# Designing a minibinder for an HTH merR-type domain-containing protein

The starting design is a 65-residue minibinder with three helices, modelled against an HTH merR-type domain-containing protein from Hyphomicrobiales.

Starting design: MTEEKVEKILEIFKKRLDKTPFSEKEKKKFYKEAKEYIKEKSSEKSFESILTMLLVFIKIQEQER

Target: MPDFDRAFSTEFTPAEAAEATGVSVDLQRDWRRRDLLKPQRGSGHTRFRLPDLCRLYAMKVFSDIGVGPRRSNSFEPEGCDIMSPAGATIMAVPMMLHFAALSLRLAETDHDMDFRFVVIEEQAMGRTASLASYEKARRKRKSASPLLLVFDTKLAAEALLKNLPRSPISLKEAS

A model of the two together, with the target as the first chain:
Amino acid sequence: MPDFDRAFSTEFTPAEAAEATGVSVDLQRDWRRRDLLKPQRGSGHTRFRLPDLCRLYAMKVFSDIGVGPRRSNSFEPEGCDIMSPAGATIMAVPMMLHFAALSLRLAETDHDMDFRFVVIEEQAMGRTASLASYEKARRKRKSASPLLLVFDTKLAAEALLKNLPRSPISLKEAS
Amino acid sequence: MTEEKVEKILEIFKKRLDKTPFSEKEKKKFYKEAKEYIKEKSSEKSFESILTMLLVFIKIQEQER
Repeated sequence: MPDFDRAFSTEFTPAEAAEATGVSVDLQRDWRRRDLLKPQRGSGHTRFRLPDLCRLYAMKVFSDIGVGPRRSNSFEPEGCDIMSPAGATIMAVPMMLHFAALSLRLAETDHDMDFRFVVIEEQAMGRTASLASYEKARRKRKSASPLLLVFDTKLAAEALLKNLPRSPISLKEAS
Repeated sequence: MTEEKVEKILEIFKKRLDKTPFSEKEKKKFYKEAKEYIKEKSSEKSFESILTMLLVFIKIQEQER
């Protein structure tokens, strides 16, 4: 049976993850102790694949501006209440992964997948492909927040890939 | 994840498989395994995560042929 969870097969060490994401090894350990990261399988050394790195990257960015990580019953949007501002990291991960796949030429543009921006208001969070369209609709709402925070998942994915010491996929070398 | 979203993932995946040079036997195998993956992961992974992993995996398998 193919292991679809290992589509991004390269494993990175905690030191490599720290360099790529800005999340120090000490902070990785602290977040794991607080149950903010997925449990590690087995008793071996900690290893990160690209989806794990997307999560670390987003958590770091949001944490640095005071939108700290939250414990969740799920690490994916479908398994949590994503309408909370604290769910921004959870929503960002699949979006970053899609744009990383696009950058690596492993995916194609798709209107159901091309949500570039996570947008955060005081009482709401969402995603949009177009900031212009979102802002236009937002201005018409009675309850529009005066605060709007935007996380550009495409730029985040590209920055993460640029920081990696090795390819996040392992292709067989063709001669 | 809703039945509607599951059906949409499978529809997109099948369309992608149909564009590959894999044999019909290989395509049937990948489709069956994708259904199992969705079933296993649907309670914990989003539509977008599952679809991305399936499509990236197939692209890599196609490139490694």

The binder's second helix lies along the target's N-terminal loop at P2, F4 and D5. Its third helix covers a mostly nonpolar surface that includes target F4, A7, F8, L97, L106, M113 and I169, while its first helix reaches target D112. All structures and binding outcomes here are computed predictions, not measurements. Each mutant is made from the best design so far and compared with it.

1. Are E48Q and K59D together favourable for binding? Prediction: No, strongly unfavourable. On the third helix, binder E48 originally rests on target M113 and forms a salt bridge with R127, while binder K59 lies against target L106. The mutant cannot be placed reliably on the target. Either the neutralised charge or the reversed one could be responsible, and neither change is kept.

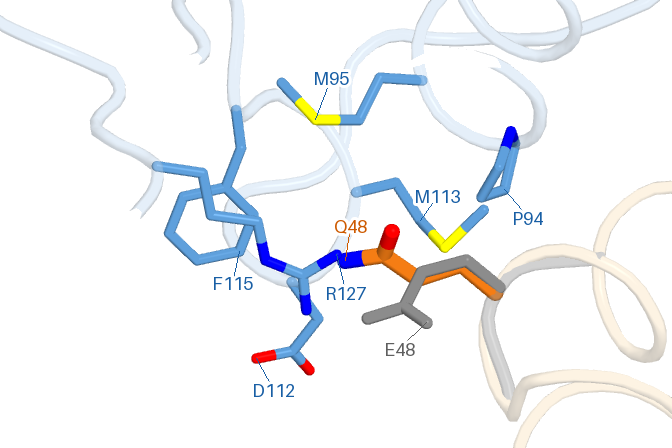
E48Q laid onto the earlier design's pose, with the old side chain gray, the new one orange, and target residues including M113 and R127 blue. Dashes in these pictures mark polar contacts in a single prediction; the discussion ignores those that don't recur across predictions.

2. True or false: M53N would boost affinity? Prediction: False; affinity stays about level. The third-helix methionine touches target D5 and F8. Asparagine instead hydrogen-bonds to the backbone of target P2 and F4 and contacts D3 and F4, with the binder sitting differently. The polar contacts may compensate for lost packing, but methionine stays.

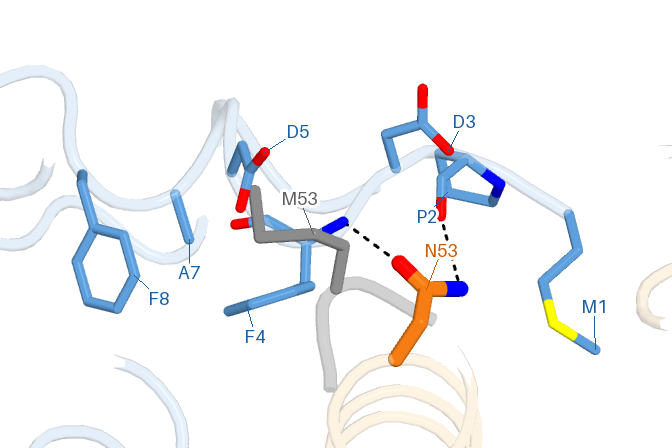
M53N with target P2, D3, F4, D5 and F8.

3. Is binding preserved in the S46Q mutant? Prediction: No, it is greatly reduced. Binder S46, in the loop before the third helix, sits against target E78. With glutamine, no dependable binding arrangement emerges, perhaps because this turn has little room for a longer side chain.

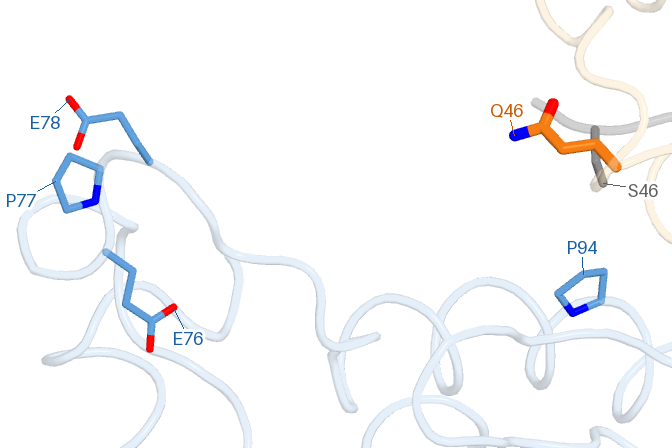
S46Q beside target E76, P77, E78 and P94.

4. Could you say whether K8I is a favourable change? Prediction: No, unfavourable. The first-helix lysine forms a salt bridge with target D112, whereas isoleucine finds no lasting partner. Elsewhere, binder F30 gains contact with target P2, and binder E33 with target M1. The lost charge pair is a tempting explanation, though one substitution cannot establish it.

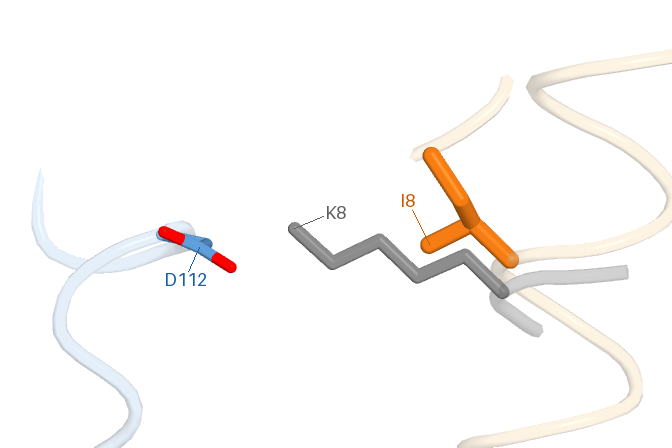
K8I and target D112.

5. True or false: Y37R would raise affinity? Prediction: False; affinity falls sharply. On the second helix, tyrosine lies against target F4 and D5 and hydrogen-bonds to D5. Arginine still touches F4 but pairs with target D3, and binder K45 loses its salt bridge to D5. A new charge pair seems a poor substitute for the ring and its hydroxyl.

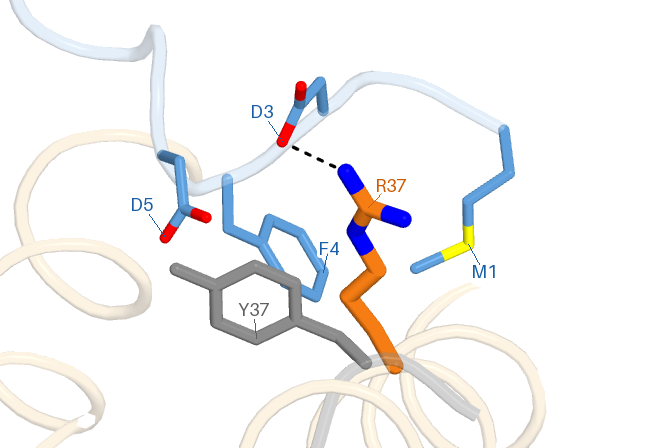
Y37R among target M1, D3, F4 and D5.

6. Does binding survive the K8P change? Prediction: Yes, it is essentially preserved. Like isoleucine, proline gives up the salt bridge to target D112 while binder F30 gains target P2. Losing the bridge therefore cannot by itself explain the isoleucine result, and the contacts do not show why the two differ. The starting design remains the best so far.

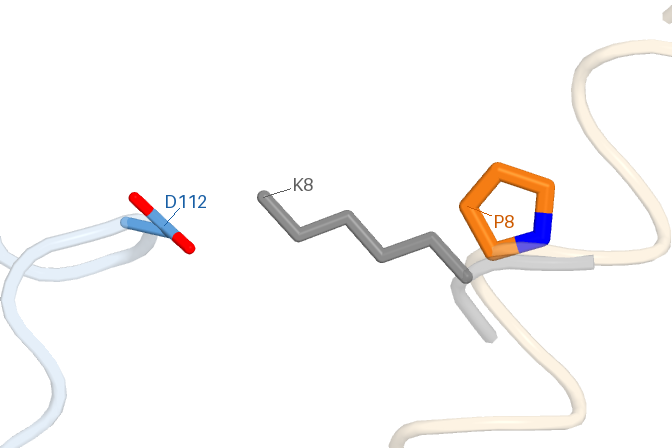
K8P and target D112.

7. Is the combination of A34Y and E64Y favourable? Prediction: No, highly unfavourable. Binder A34 on the second helix only grazes target F4. Binder E64, late in the third helix, leans on target K172 and hydrogen-bonds to its backbone. The mutant's placement is uncertain, and crowding at 34 or a lost hydrogen bond at 64 could each contribute.

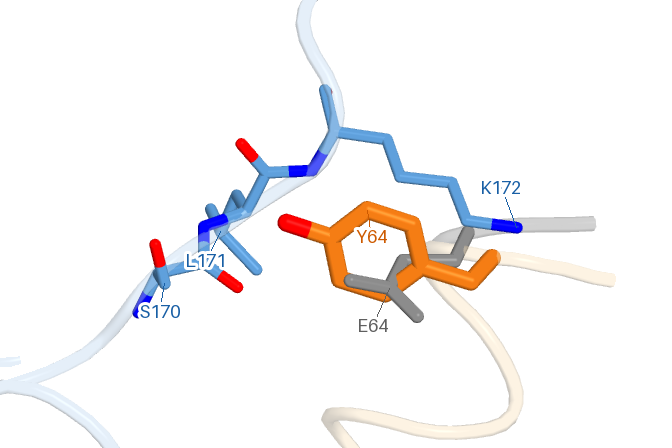
E64Y laid onto the earlier design's pose, near target S170, L171 and K172.

8. True or false: L54Y would strengthen binding? Prediction: False; binding is much weaker. The third-helix leucine nestles against target F4, and the tyrosine mutant has no convincing fit to the target. A larger ring with a polar tip probably disturbs the nonpolar packing around that phenylalanine.

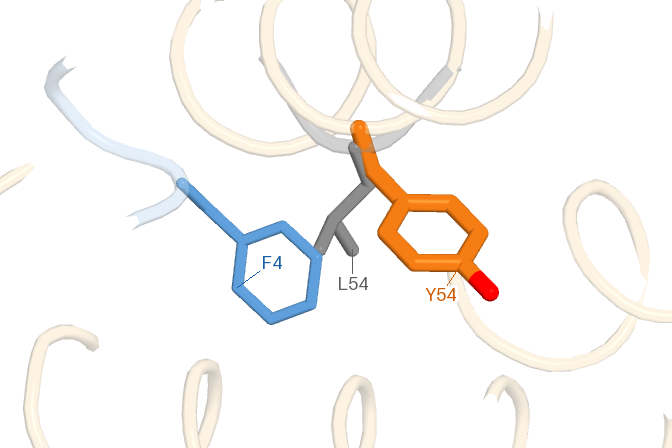
L54Y next to target F4.

9. Is binding maintained with E48W? Prediction: No, it is reduced. Tryptophan spreads over target D112, M113 and R127, but cannot form glutamate's salt bridge with R127. The bulky ring's extra contact apparently fails to repay that loss.

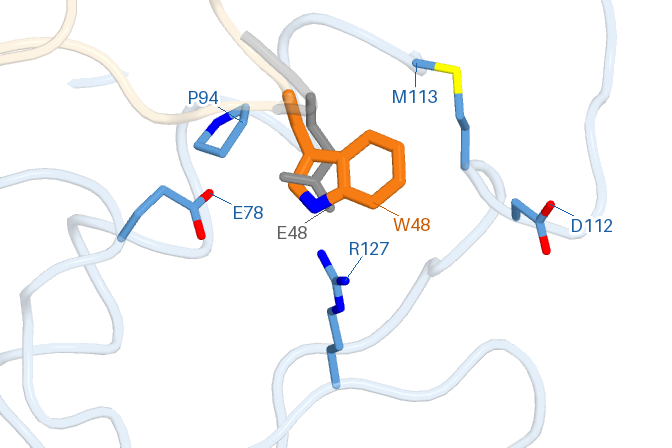
E48W with target D112, M113 and R127.

10. Would you call K8R with F57Y favourable? Prediction: Yes, favourable. Arginine keeps the salt bridge to target D112, and tyrosine on the third helix keeps phenylalanine's contacts with target P2 and F4. Binder M53 also gains contact with F4. Both changes conserve the existing chemistry and may refine the fit, though neither can be credited alone. Both are carried forward.

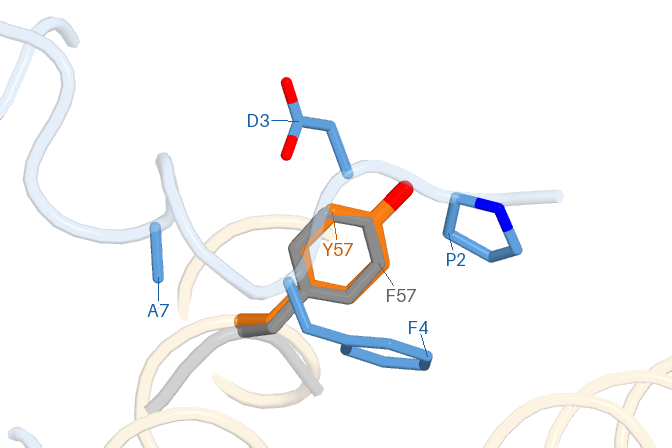
F57Y beside target P2, D3, F4 and A7.

11. True or false: I60F would improve affinity? Prediction: False; affinity drops steeply. Binder I60, on the third helix, meets target I169, and with phenylalanine the complex cannot be modelled with confidence. Both side chains are hydrophobic, so size or shape is the likely difficulty.

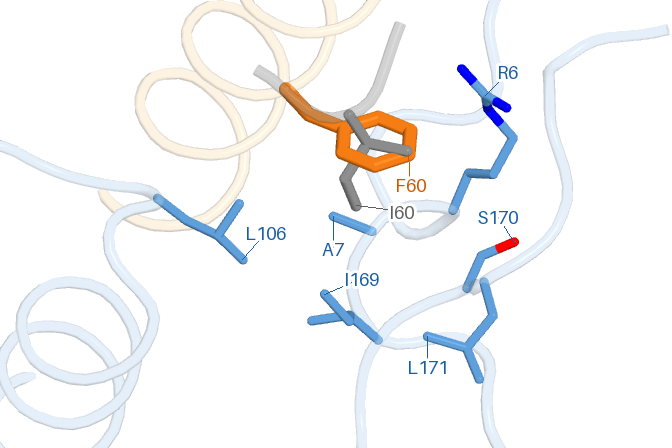
I60F near target A7, L106 and I169.

12. Is binding preserved in the E48L mutant? Prediction: Yes, it is about the same. Leucine loses the salt bridge to target R127 but keeps M113 and adds P94, M95 and H98. Suitable nonpolar packing can apparently replace the charge pair, although tryptophan's does not. The best design so far keeps glutamate.

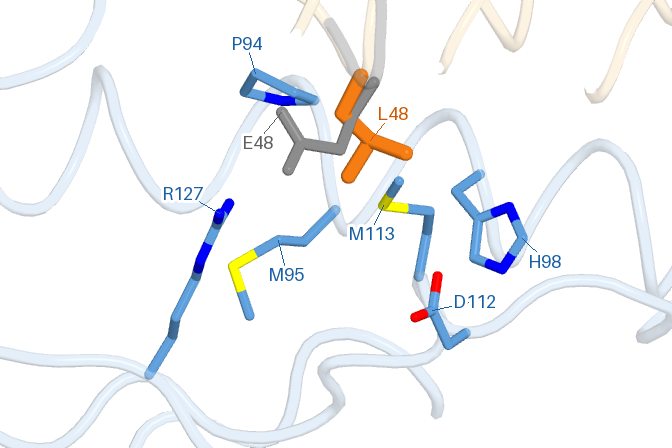
E48L among target P94, M95, H98, M113 and R127.

13. Is E33H a favourable change for binding? Prediction: Yes, favourable. Glutamate on the second helix touches target P2 and F4, and histidine reaches M1 as well. Binder F30 gains target P2, while binder E36 lets go of M1. A compact, mostly uncharged ring plausibly suits these nonpolar residues better than a carboxylate. E33H is carried forward.

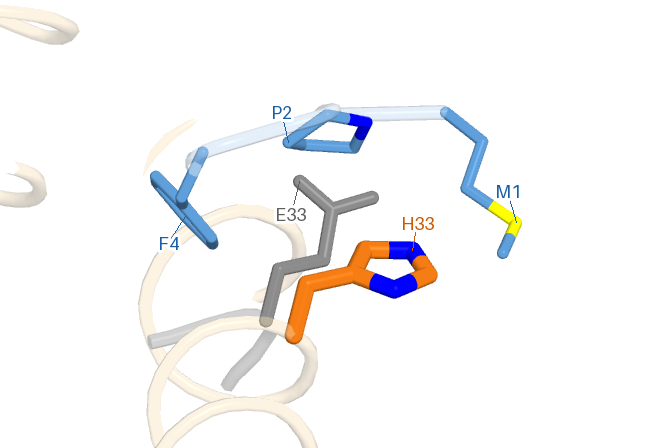
E33H with target M1, P2 and F4.

14. True or false: S46G would boost affinity? Prediction: False; affinity goes down. In the best design so far, this loop serine rests on target P77, while glycine makes no consistent contact and may loosen the loop. Together with the glutamine result, this suggests that a small side chain suits the site better than a long one or none.

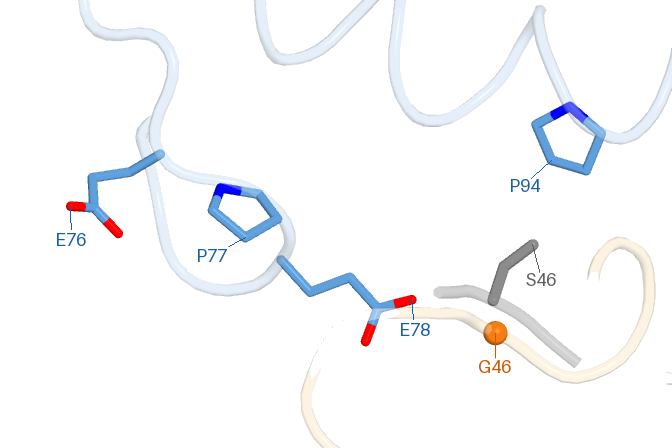
S46G near target E76, P77, E78 and P94.

15. Does binding hold up with S49F? Prediction: It is preserved and improved. Serine, early in the third helix, now only brushes target P94. Phenylalanine reaches target P51 and L97, and binder M53 gains target A7. The ring appears to fill a hydrophobic space that serine leaves open. S49F joins the best design so far.

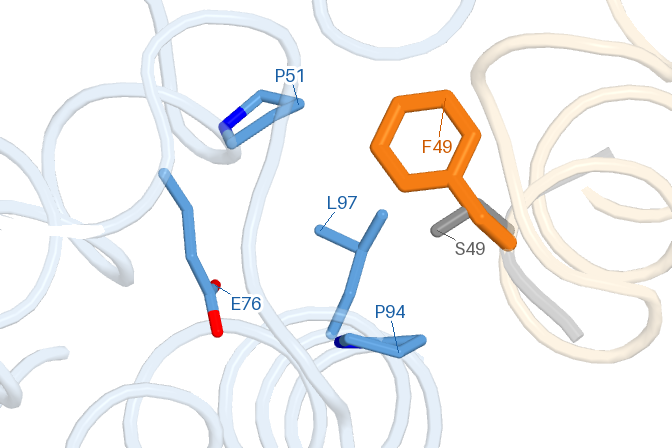
S49F with target P51, E76, P94 and L97.

16. Are F30E and K41F favourable as a pair? Prediction: No, very unfavourable. On the second helix, binder F30 lies against target P2 and binder K41 forms a salt bridge with target D5. Their replacements hardly reach those partners. Despite gains elsewhere, including a bridge from binder K45 to D5, binder F13 and A34 lose target F4. A charge facing nonpolar residues and a ring facing an acid both look mismatched, but their effects cannot be separated.

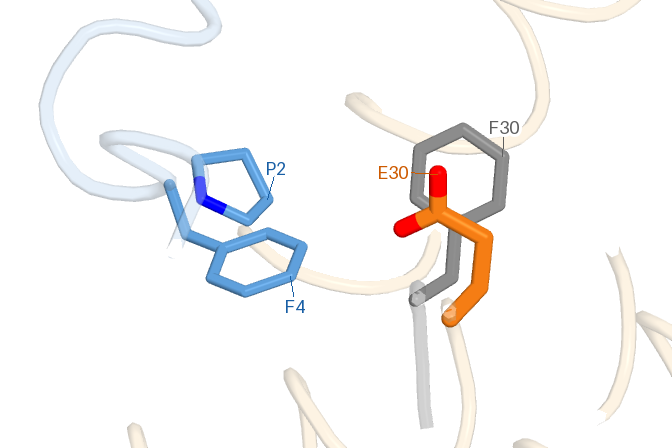
F30E beside target P2 and F4.

17. True or false: F49L would tighten binding? Prediction: False; binding weakens. Phenylalanine sits against target P51 and L97, whereas leucine merely skims P94 and L97. Among other shifts, binder M53 loses target A7. Hydrophobicity alone seems insufficient here without the ring's reach.

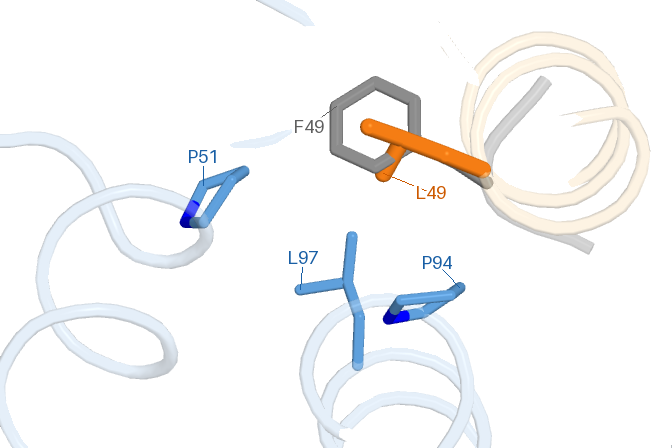
F49L with target P51, P94 and L97.

18. Is binding retained in the M53P mutant? Prediction: No, it is severely reduced. Methionine now spans target D5, A7, F8 and P51, of which proline keeps only F8. Binder F13, F30 and A34 also lose their hold on the target's N-terminal loop. Since asparagine is tolerated in an earlier design, proline's tendency to distort a helix may matter in addition to the lost packing.

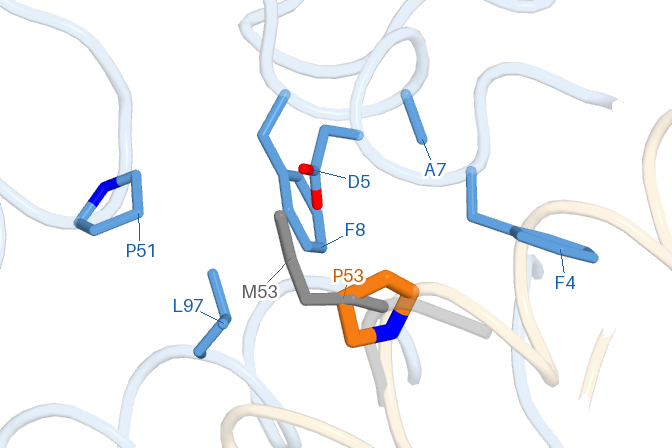
M53P among target D5, A7, F8 and P51.

19. Could you say whether H33Y favours binding? Prediction: No, it is unfavourable. Tyrosine touches target M1, P2 and F4 just as histidine does, so its own contacts do not explain the result. Elsewhere, binder F13 and A34 lose target F4, and binder M53 loses target A7. The larger ring may nudge the target's loop away from these partners.

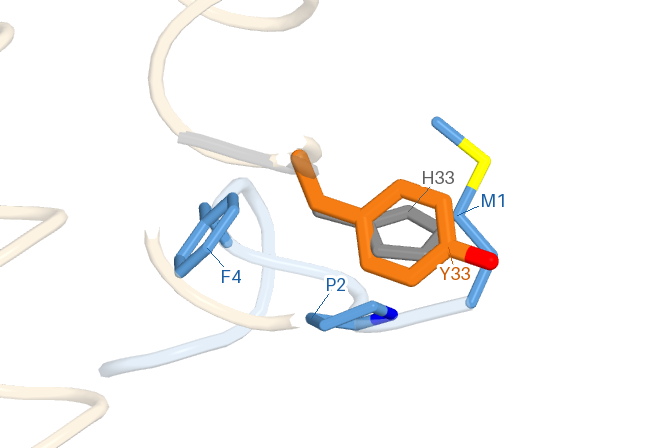
H33Y with target M1, P2 and F4.

The best design overall is mutant 15, which carries K8R, E33H, S49F and F57Y. It is predicted to bind far better than the starting design, and its interface is modelled with confidence.

Final design: MTEEKVERILEIFKKRLDKTPFSEKEKKKFYKHAKEYIKEKSSEKSFEFILTMLLVYIKIQEQER

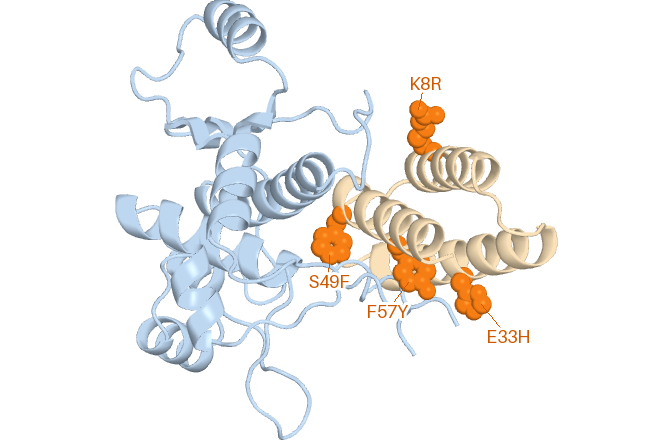
The whole final complex, with the target pale blue, the binder pale orange, and the side chains that differ from the start as orange spheres.

The predictions favour a binder that closely surrounds the target's N-terminal loop. Binder F13, H33, A34, Y37, L54 and Y57 gather around target F4, while binder F30 covers target P2, and binder Y37 and K41 give target D5 a hydrogen bond and a salt bridge. Histidine is the preferred residue of those tried at 33, and Y57 is supported only in combination with R8.

Along the binder's third helix, the predictions favour nonpolar side chains of fitting size: phenylalanine at 49 to reach target P51 and L97, leucine at 54, and isoleucine at 60 against target I169. Methionine at 53 links the target's N-terminal loop to P51. Binder position 48 accepts either glutamate's salt bridge or leucine's packing, and loop position 46 does best with serine.

The changes to avoid, by these predictions, are large rings at binder positions 48, 54 and 60, proline at 53, arginine at 37 and isoleucine at 8. The changes at 30, 34, 41, 59 and 64 fare badly in pairs, so their individual costs remain uncertain.